# Mutating a helical minibinder against a START-like domain protein

The starting design was a 67-residue, two-helix minibinder modelled against a START-like domain-containing protein from Bacteroidota. All structures and binding effects described here come from calculation, not experiment.

Target: MLKHFEFNTKLFFLRHYTLLKTVIMASISTSRTKLELEYALRSSPNILYQYISNPSGLQNWFADHVGVKNGENYKFKWDDGTEMDALLVKAVTSKYVRFKIVDAVDTDEFLEFRIQQDAITLDIDLIITEFVNSGDEESAASIWDAAVDSLRFTIGA

Starting design: MSEFERWAEDMARNLRQLQRKVRRARSEARRSGRRFSPELREAARLLRDYTRAFYAAVAEYRRRKAQ

Co-folded model of the target and the binder:
């Protein structure tokens, strides 16, 4: 009697799981593209690094709330209810930080903030790399433009 | 630990992975200004209903095993 329940239960859920997974994957399956944006900033590598490498710095411009566990497990939250879980996978002082996007377990998507300085002019560029759905590049860039404007205001103050 | 219990743990893990994928897709749509995909909303509803039915079945298994 218990074994009959076990068998019928497994059969029911296994059969419907395949259909469920197919529907889910079809609904979220979309072409992904790398978006790379460059922003000129009036700053220094050391100062800019403080705004990309820790919770309080990122909370000034990138997200409304930033938490970290164990120095590497980041949670970003926006007041509209948007959340992003990320793992800090590399940080090189005054050069870059890279986050692996945790919710995309079966993809190699990342978010990277990279600082480049021209060797001659000493001009600073912040290079932002993320992955977006194909066709969303312009709207994503608009969101980044607003965030970087906030960063420029903060650094200038 | 029985064969059924191992299967149930694997299924729970699979469902948590699907829930994370759906959550990410919804968060990305909000961040990019895209909302209210009917296909994604229906997928989320189906996943919720399947998950609820699955844990109800696990609870029933535990009740029968305890008898």
């Amino acid at each position: 009697m218990l074994k009959h329940f076990e068998f019928n239960t497994k059969l029911f859920f296994l059969r419907h799981y395949t259909l469920l997974k197919t529907v889910i994957m079809a609904s979220i399956s979309t072409s992904r593209t790398k978006l790379e944006l460059e922003y000129a900033l009036r700053s220094s590598p050391n100062i800019l690094y403080q705004y990309i490498s820790n919770p309080s710095g990122l909370q000034n411009w990138f997200a409304d709330h930033v938490g970290v566990k164990n120095g590497e497990n980041y949670k970003f939250k926006w007041d509209d209810g948007t959340e992003m879980d990320a793992l800090l996978v590399k940080a090189v002082t005054s050069k870059y930080v890279r986050f692996k996007i945790v919710d995309a377990v079966d993809t190699d998507e990342f978010l990277e903030f990279r600082i480049q300085q021209d060797a001659i002019t000493l001009d600073i560029d912040l290079i932002i790399t993320e992955f977006v759905n194909s066709g969303d590049e312009e709207s994503a860039a608009s969101i980044w433009d607003a965030a970087v404007d906030s960063l420029r205001f903060t650094i200038g103050a | 630990m029985s064969e059924f219990e191992r299967w149930a743990e694997d299924m729970a893990r699979n469902l948590r992975q699907l829930q994370r994928k759906v959550r990410r897709a919804r968060s990305e749509a909000r961040r990019s200004g895209r909302r209210f995909s009917p296909e994604l909303r229906e997928a989320a509803r189906l996943l919720r209903d399947y998950t609820r039915a699955f844990y109800a079945a696990v609870a029933e298994y535990r009740r029968r095993k305890a008898q």

Both binder helices lay along the target's N-terminal helical stretch, covering hydrophobic residues such as F5, F13, Y17, L20 and I24. The far end of helix 1 and the following loop reached a more polar region around target E83, D103 and D136. Each mutant was compared with the reference, the best design up to that point.

1. Y50→F + E60→I altered helix 2. Y50 had packed against target F13, H16, Y17 and L20 and hydrogen-bonded to the F13 backbone, while E60 had rested on target F5. Predicted binding was essentially unchanged, and the starting design remained the reference. F50 kept all the packing and I60 still met F5, suggesting that the tyrosine ring mattered more than its hydroxyl.

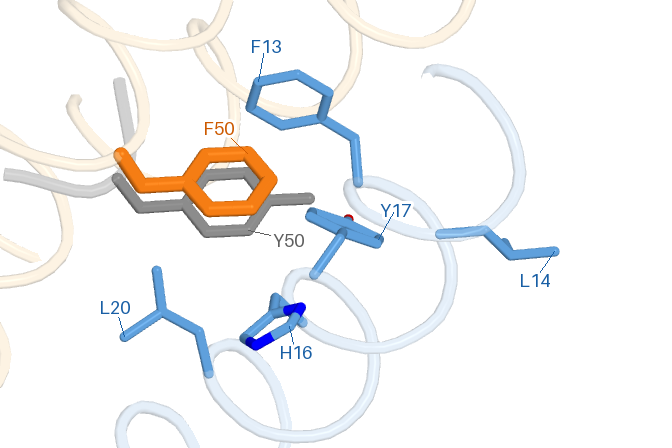
Y50→F beside target F13, H16, Y17 and L20, with the old side chain gray, the new one orange and target residues blue. The close-ups each come from a single predicted structure, whose polar contacts are dashed; the description keeps to bonds found in a majority of the models.

2. K21→I replaced a helix 1 lysine that lay against target M25 and I28 and paired with D106. Computed binding held level. The isoleucine touched target I28 and D103, so its packing may have offset the lost salt bridge.

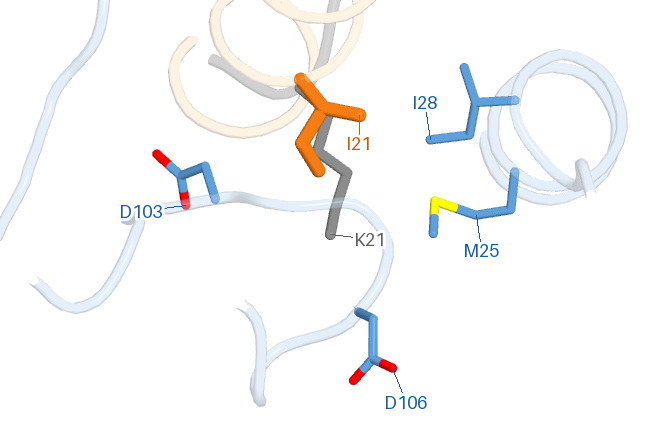
K21→I with target M25, I28, D103 and D106.

3. R30→L + R34→K changed a helix 1 arginine that grazed target D80, G81 and T82, and a loop arginine salt-bridged to target D136. The mutant was a comparable predicted binder. L30 found no lasting partner, while K34 preserved the bridge, as another long cation could.

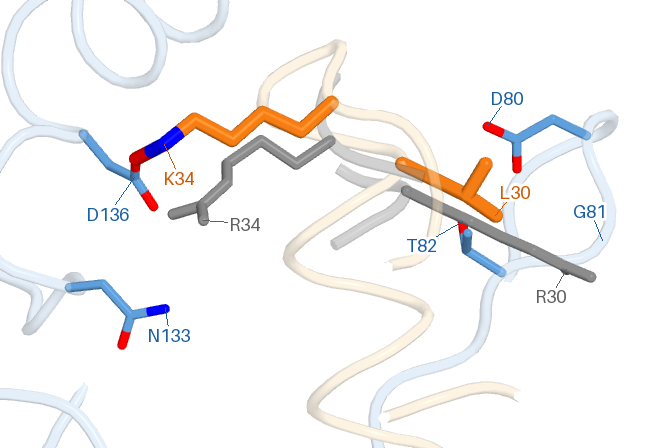
R30→L + R34→K with target D80, G81, T82 and D136.

4. W7→F + S32→F changed both ends of helix 1. W7 had contacted target T9, K10 and F13, and S32 had only brushed target S139 and I143. The pair was expected to enhance affinity, and this mutant became the reference. F7 settled against target K10 and L14, while F32 covered D136, S139, A140 and I143. Burying that helical surface under a ring plausibly helped, although neither mutation was tried alone.

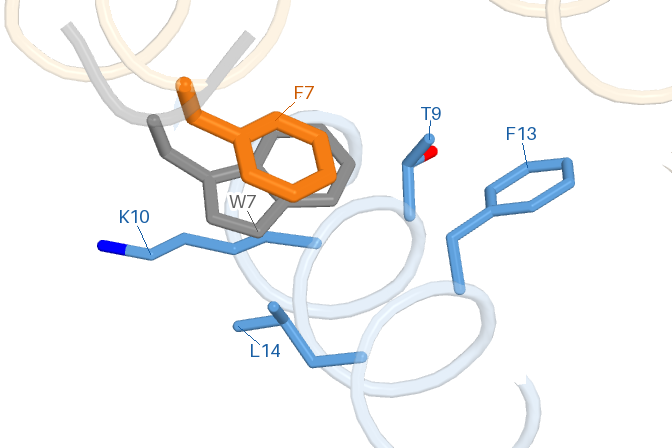
W7→F with target T9, K10, F13 and L14.

5. F32→R put a charged chain in place of the ring on target D136, S139, A140 and I143. Computed binding went down, so F32 stayed. The arginine formed a salt bridge with target E130 but retained only the A140 packing. An ion pair was apparently a poor substitute for broad nonpolar coverage.

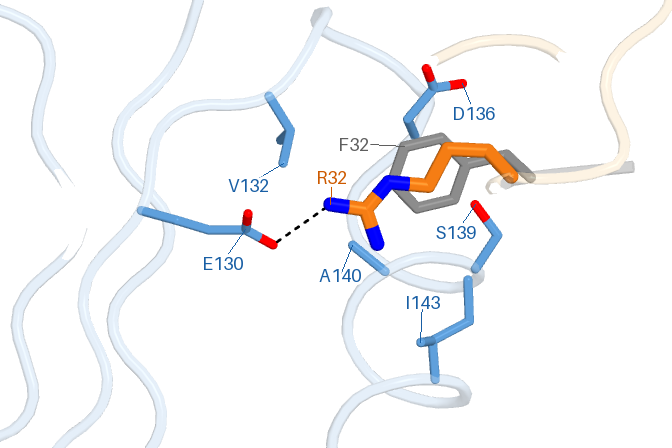
F32→R with target E130, D136, S139, A140 and I143.

6. S27→N + A29→F enlarged two helix 1 residues. S27 had skimmed target G81, T82 and E83, and A29 had no consistent partner. Predicted binding was weaker. N27 hydrogen-bonded to the target E83 backbone, F29 engaged nothing on the target, and binder R23 lost its salt bridge to E83. An unburied ring may have been a liability, but the two effects could not be separated.

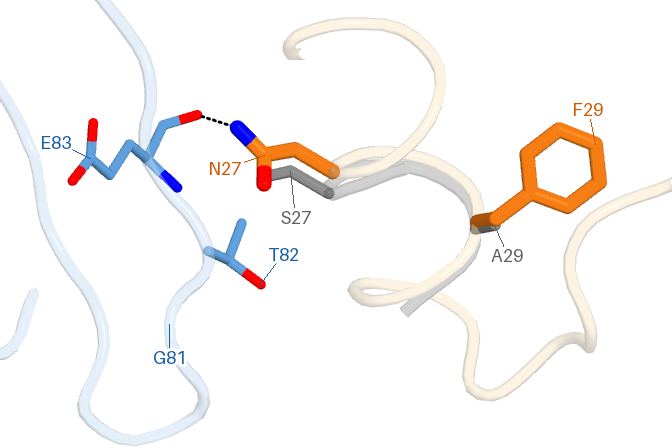
S27→N + A29→F near target G81, T82 and E83.

7. R31→H shortened a helix 1 residue that, in the reference, paired with target E130. The mutation was predicted to impair binding. H31 packed against target W78 and T82 and hydrogen-bonded to W78, but the E130 bridge vanished, as did those from binder R20 and R23 to target D103 and E83. Histidine probably lacked the reach and dependable charge that E130 required.

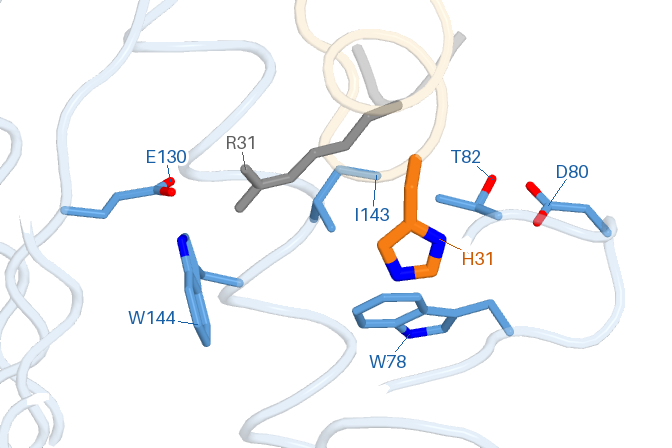
R31→H with target W78, T82 and E130.

8. L46→F enlarged a helix 2 residue in glancing contact with target L20 and V23. This was a poorer predicted binder. F46 did pack against L20, and the distant bridge from binder R23 to target E83 disappeared, but the local contacts offered no clear explanation.

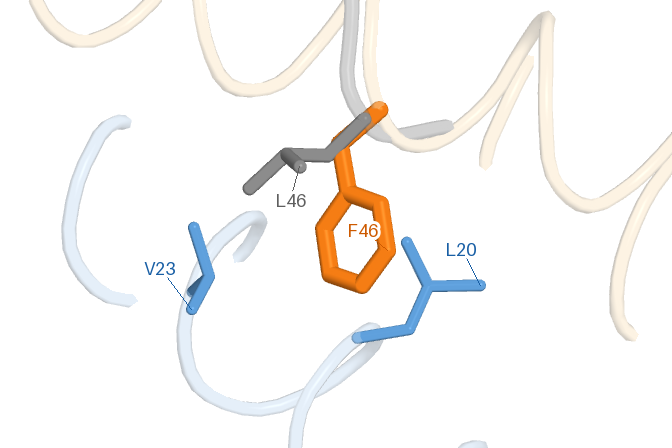
L46→F with target L20 and V23.

9. R30→L now came alone. In this reference, R30 lay against target D80 and G81 and hydrogen-bonded to the G81 backbone. Predicted binding stayed about the same. Leucine kept only the G81 packing, which suggested that the hydrogen bond contributed little.

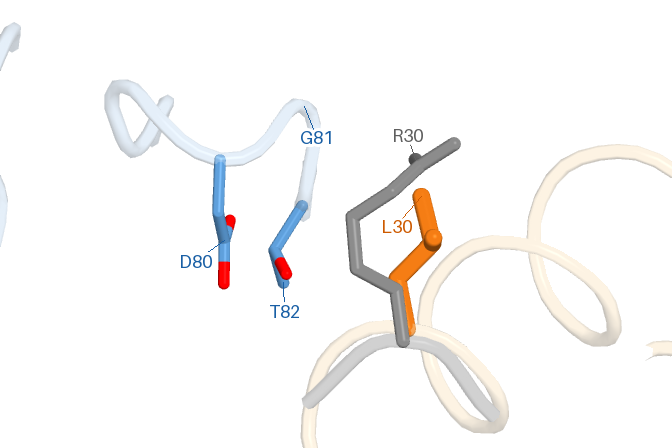
R30→L with target D80, G81 and T82.

10. R34→H replaced the loop arginine paired with target D136. It was expected to leave affinity much as it was. H34 hydrogen-bonded to D136, and binder F32 gained a contact with target V132. Together with the earlier lysine, this implied that D136 accepted several kinds of polar partner.

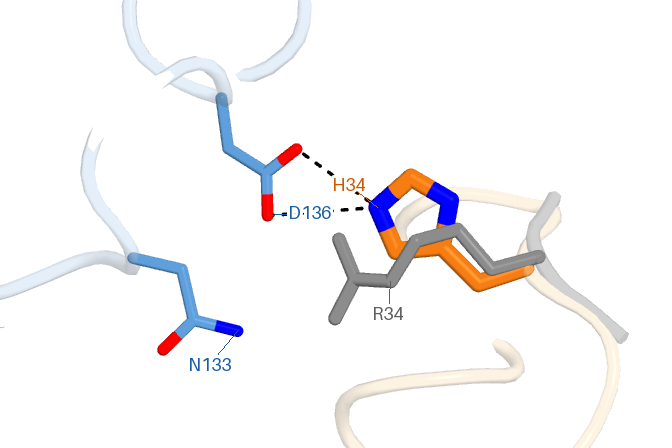
R34→H with target N133 and D136.

11. E28→S removed a helix 1 carboxylate that formed a salt bridge with target R32. The mutation was expected to reduce affinity. Serine still hydrogen-bonded to that arginine, while binder K21 lost target I28 and binder R23 lost target E83. A short neutral group probably could not balance the arginine's charge as glutamate had.

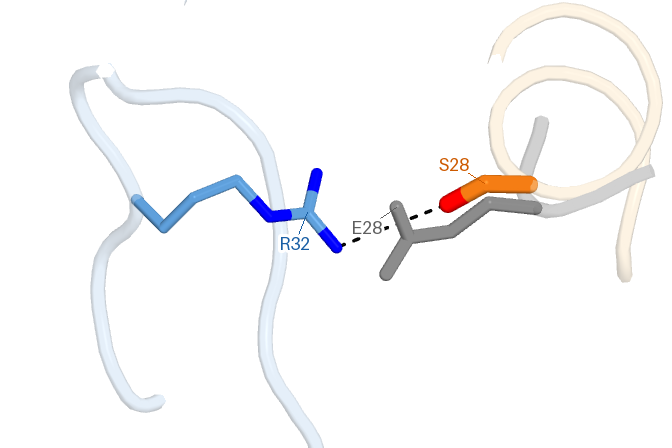
E28→S with target R32, the old binder overlaid on the new pose.

12. R31→Q + R64→W replaced the arginine paired with target E130 and a helix 2 arginine resting on target F5. Computed binding went down sharply. Q31 made only faint contact with target T82 and I143, and W64 lay against M1 and L2 instead of F5. Losing the E130 bridge was a likely contributor, given the histidine result, but the tryptophan may have shared the cost.

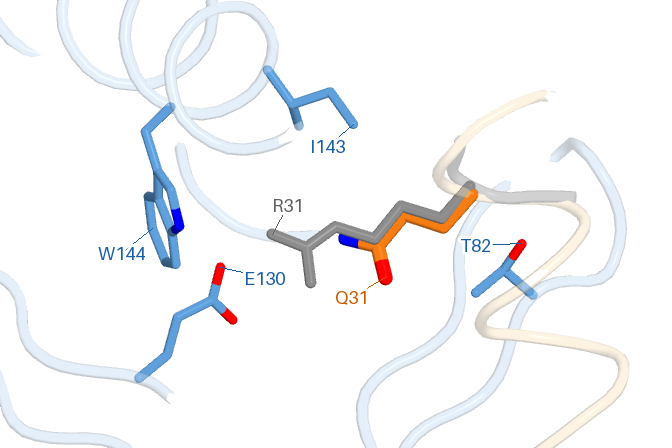
R31→Q with target T82, E130, I143 and W144.

13. S27→L + R64→Q changed the serine skimming target G81, T82 and E83 and the arginine on target F5. The mutant was a similar predicted binder. L27 just reached target E83 and D103, while Q64 kept F5 and added L2, so position 64 seemed not to need a charge. Binder R23 took over target D103 from binder R20 and again let go of E83, making that loss alone a doubtful explanation for the earlier declines.

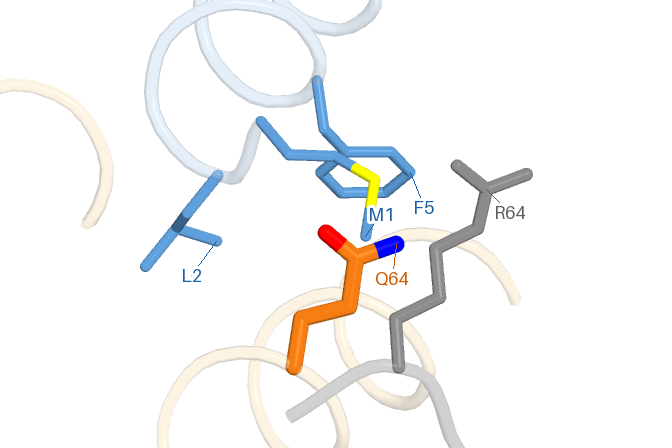
R64→Q with target M1, L2 and F5.

14. R24→H replaced a helix 1 arginine that packed against target I101 and A104 and paired with E109, while lying near target R32. Predicted binding was stronger, and this mutant became the reference. H24 rested on target D103, and binder F32 extended to target V132. Relieving the repulsion between the two arginines probably outweighed the lost salt bridge.

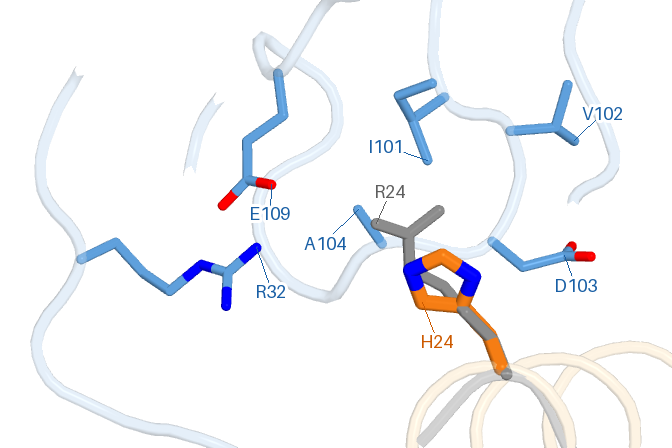
R24→H with target R32, I101, D103, A104 and E109.

15. R20→K + A53→W changed a helix 1 arginine salt-bridged to target D103 and a helix 2 alanine against target F13. The combination was predicted to impair binding. K20 touched D103 without forming the bridge, and W53 gained no partner beyond F13. The lost ion pair, crowding by the large ring, or both could have been responsible.

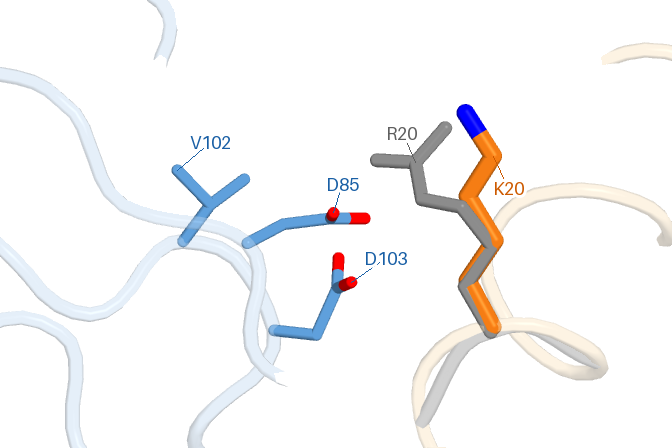
R20→K with target D85, V102 and D103.

16. K21→N shortened the binder lysine, which by now lay on target M25 and hydrogen-bonded to the A104 backbone. Computed binding went down. N21 contacted target M25 and V105 and bonded to the D103 backbone instead. Since isoleucine had been tolerated in the starting design, asparagine's smaller nonpolar surface was a likelier cause than the missing charge.

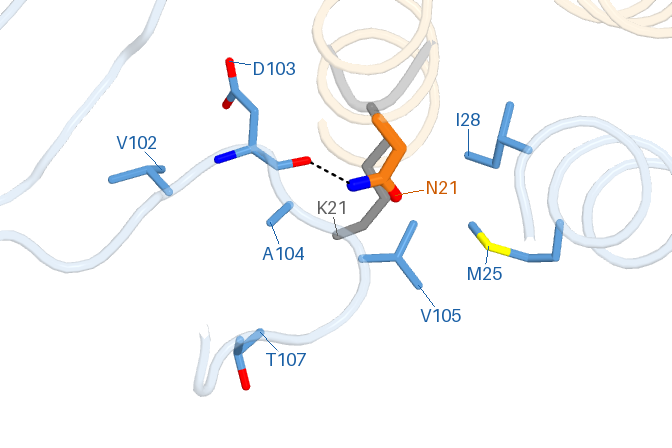
K21→N with target M25, D103, A104 and V105.

17. F4→Y added a hydroxyl to a helix 1 ring packed against target E6 and T9. The result was a poorer predicted binder. Y4 kept E6 but traded its T9 packing for a hydrogen bond, which perhaps did not repay the cost of stripping water from the hydroxyl.

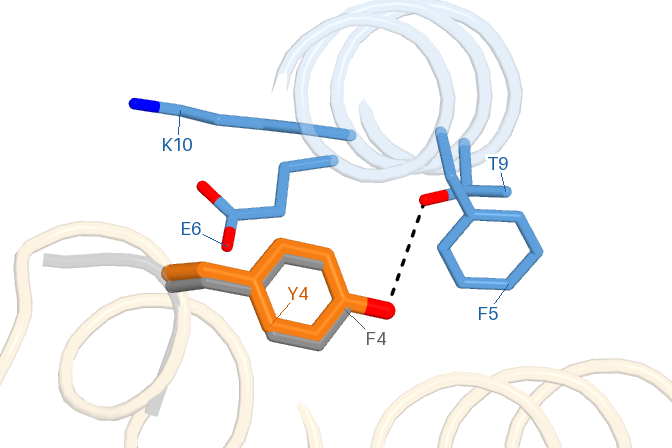
F4→Y with target F5, E6, T9 and K10.

18. A57→S made a small helix 2 residue against target F13 more polar. Computed binding showed no real change. Serine kept that contact, suggesting that small size was enough to fit there.

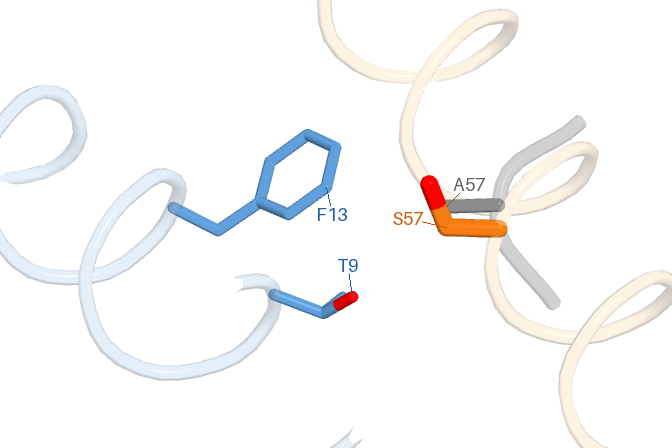
A57→S with target T9 and F13.

19. E3→D shortened the acid near the binder's N-terminus that paired with target K10. Predicted binding was about equal. Aspartate scarcely reached the lysine, so this peripheral salt bridge appeared dispensable.

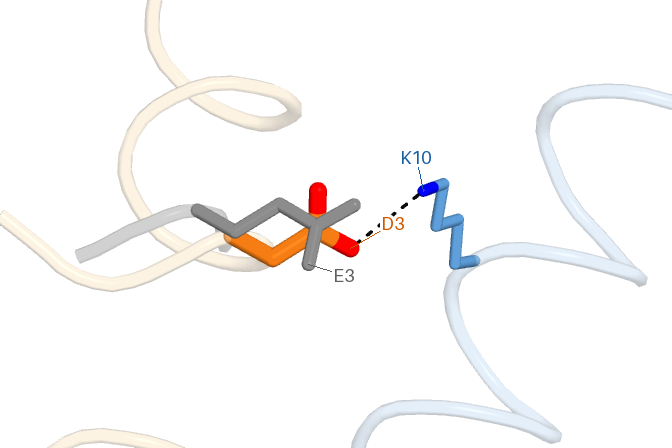
E3→D with target K10.

The best design was mutant 14, which carried W7→F + R24→H + S32→F and was a far better predicted binder than the starting design.

Final design: MSEFERFAEDMARNLRQLQRKVRHARSEARRFGRRFSPELREAARLLRDYTRAFYAAVAEYRRRKAQ

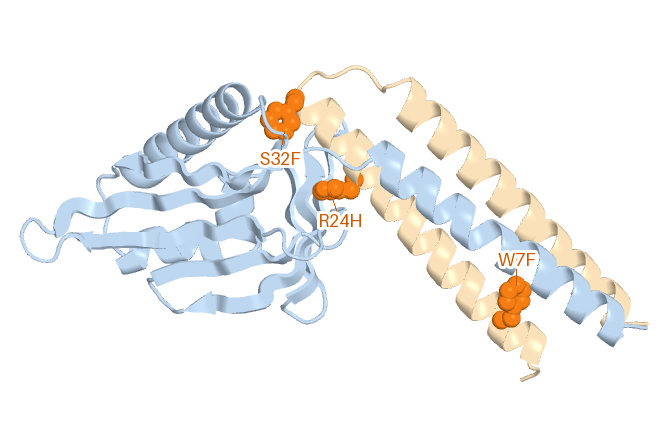
The final complex, with the target pale blue, the binder pale orange and the side chains that differ from the start as orange spheres.

Overall, the predictions favored nonpolar coverage of the target's N-terminal helical stretch. Binder F4, F7, M11, L18, F54 and Y61 lay along it, together with an aromatic ring at 50 and small residues at 53 and 57, though several of these were never varied. At the other end, the predictions favored phenylalanine at binder position 32, over target A140 and I143, and two charge pairs: binder E28 with target R32, and binder R31 with target E130. Binder position 24 did better with histidine than arginine, position 21 seemed to need some nonpolar surface, and R20 was probably worth keeping opposite target D103.

Binder positions 3, 30, 34 and 60 tolerated the substitutions tried. The predictions argued against placing a positive charge beside target R32, breaking the two charge pairs, or trading packing for polar contacts at binder positions 4 and 32. Added bulk was also disfavored at binder position 46, and possibly at 29, 53 and 64, where it was tried only alongside other mutations.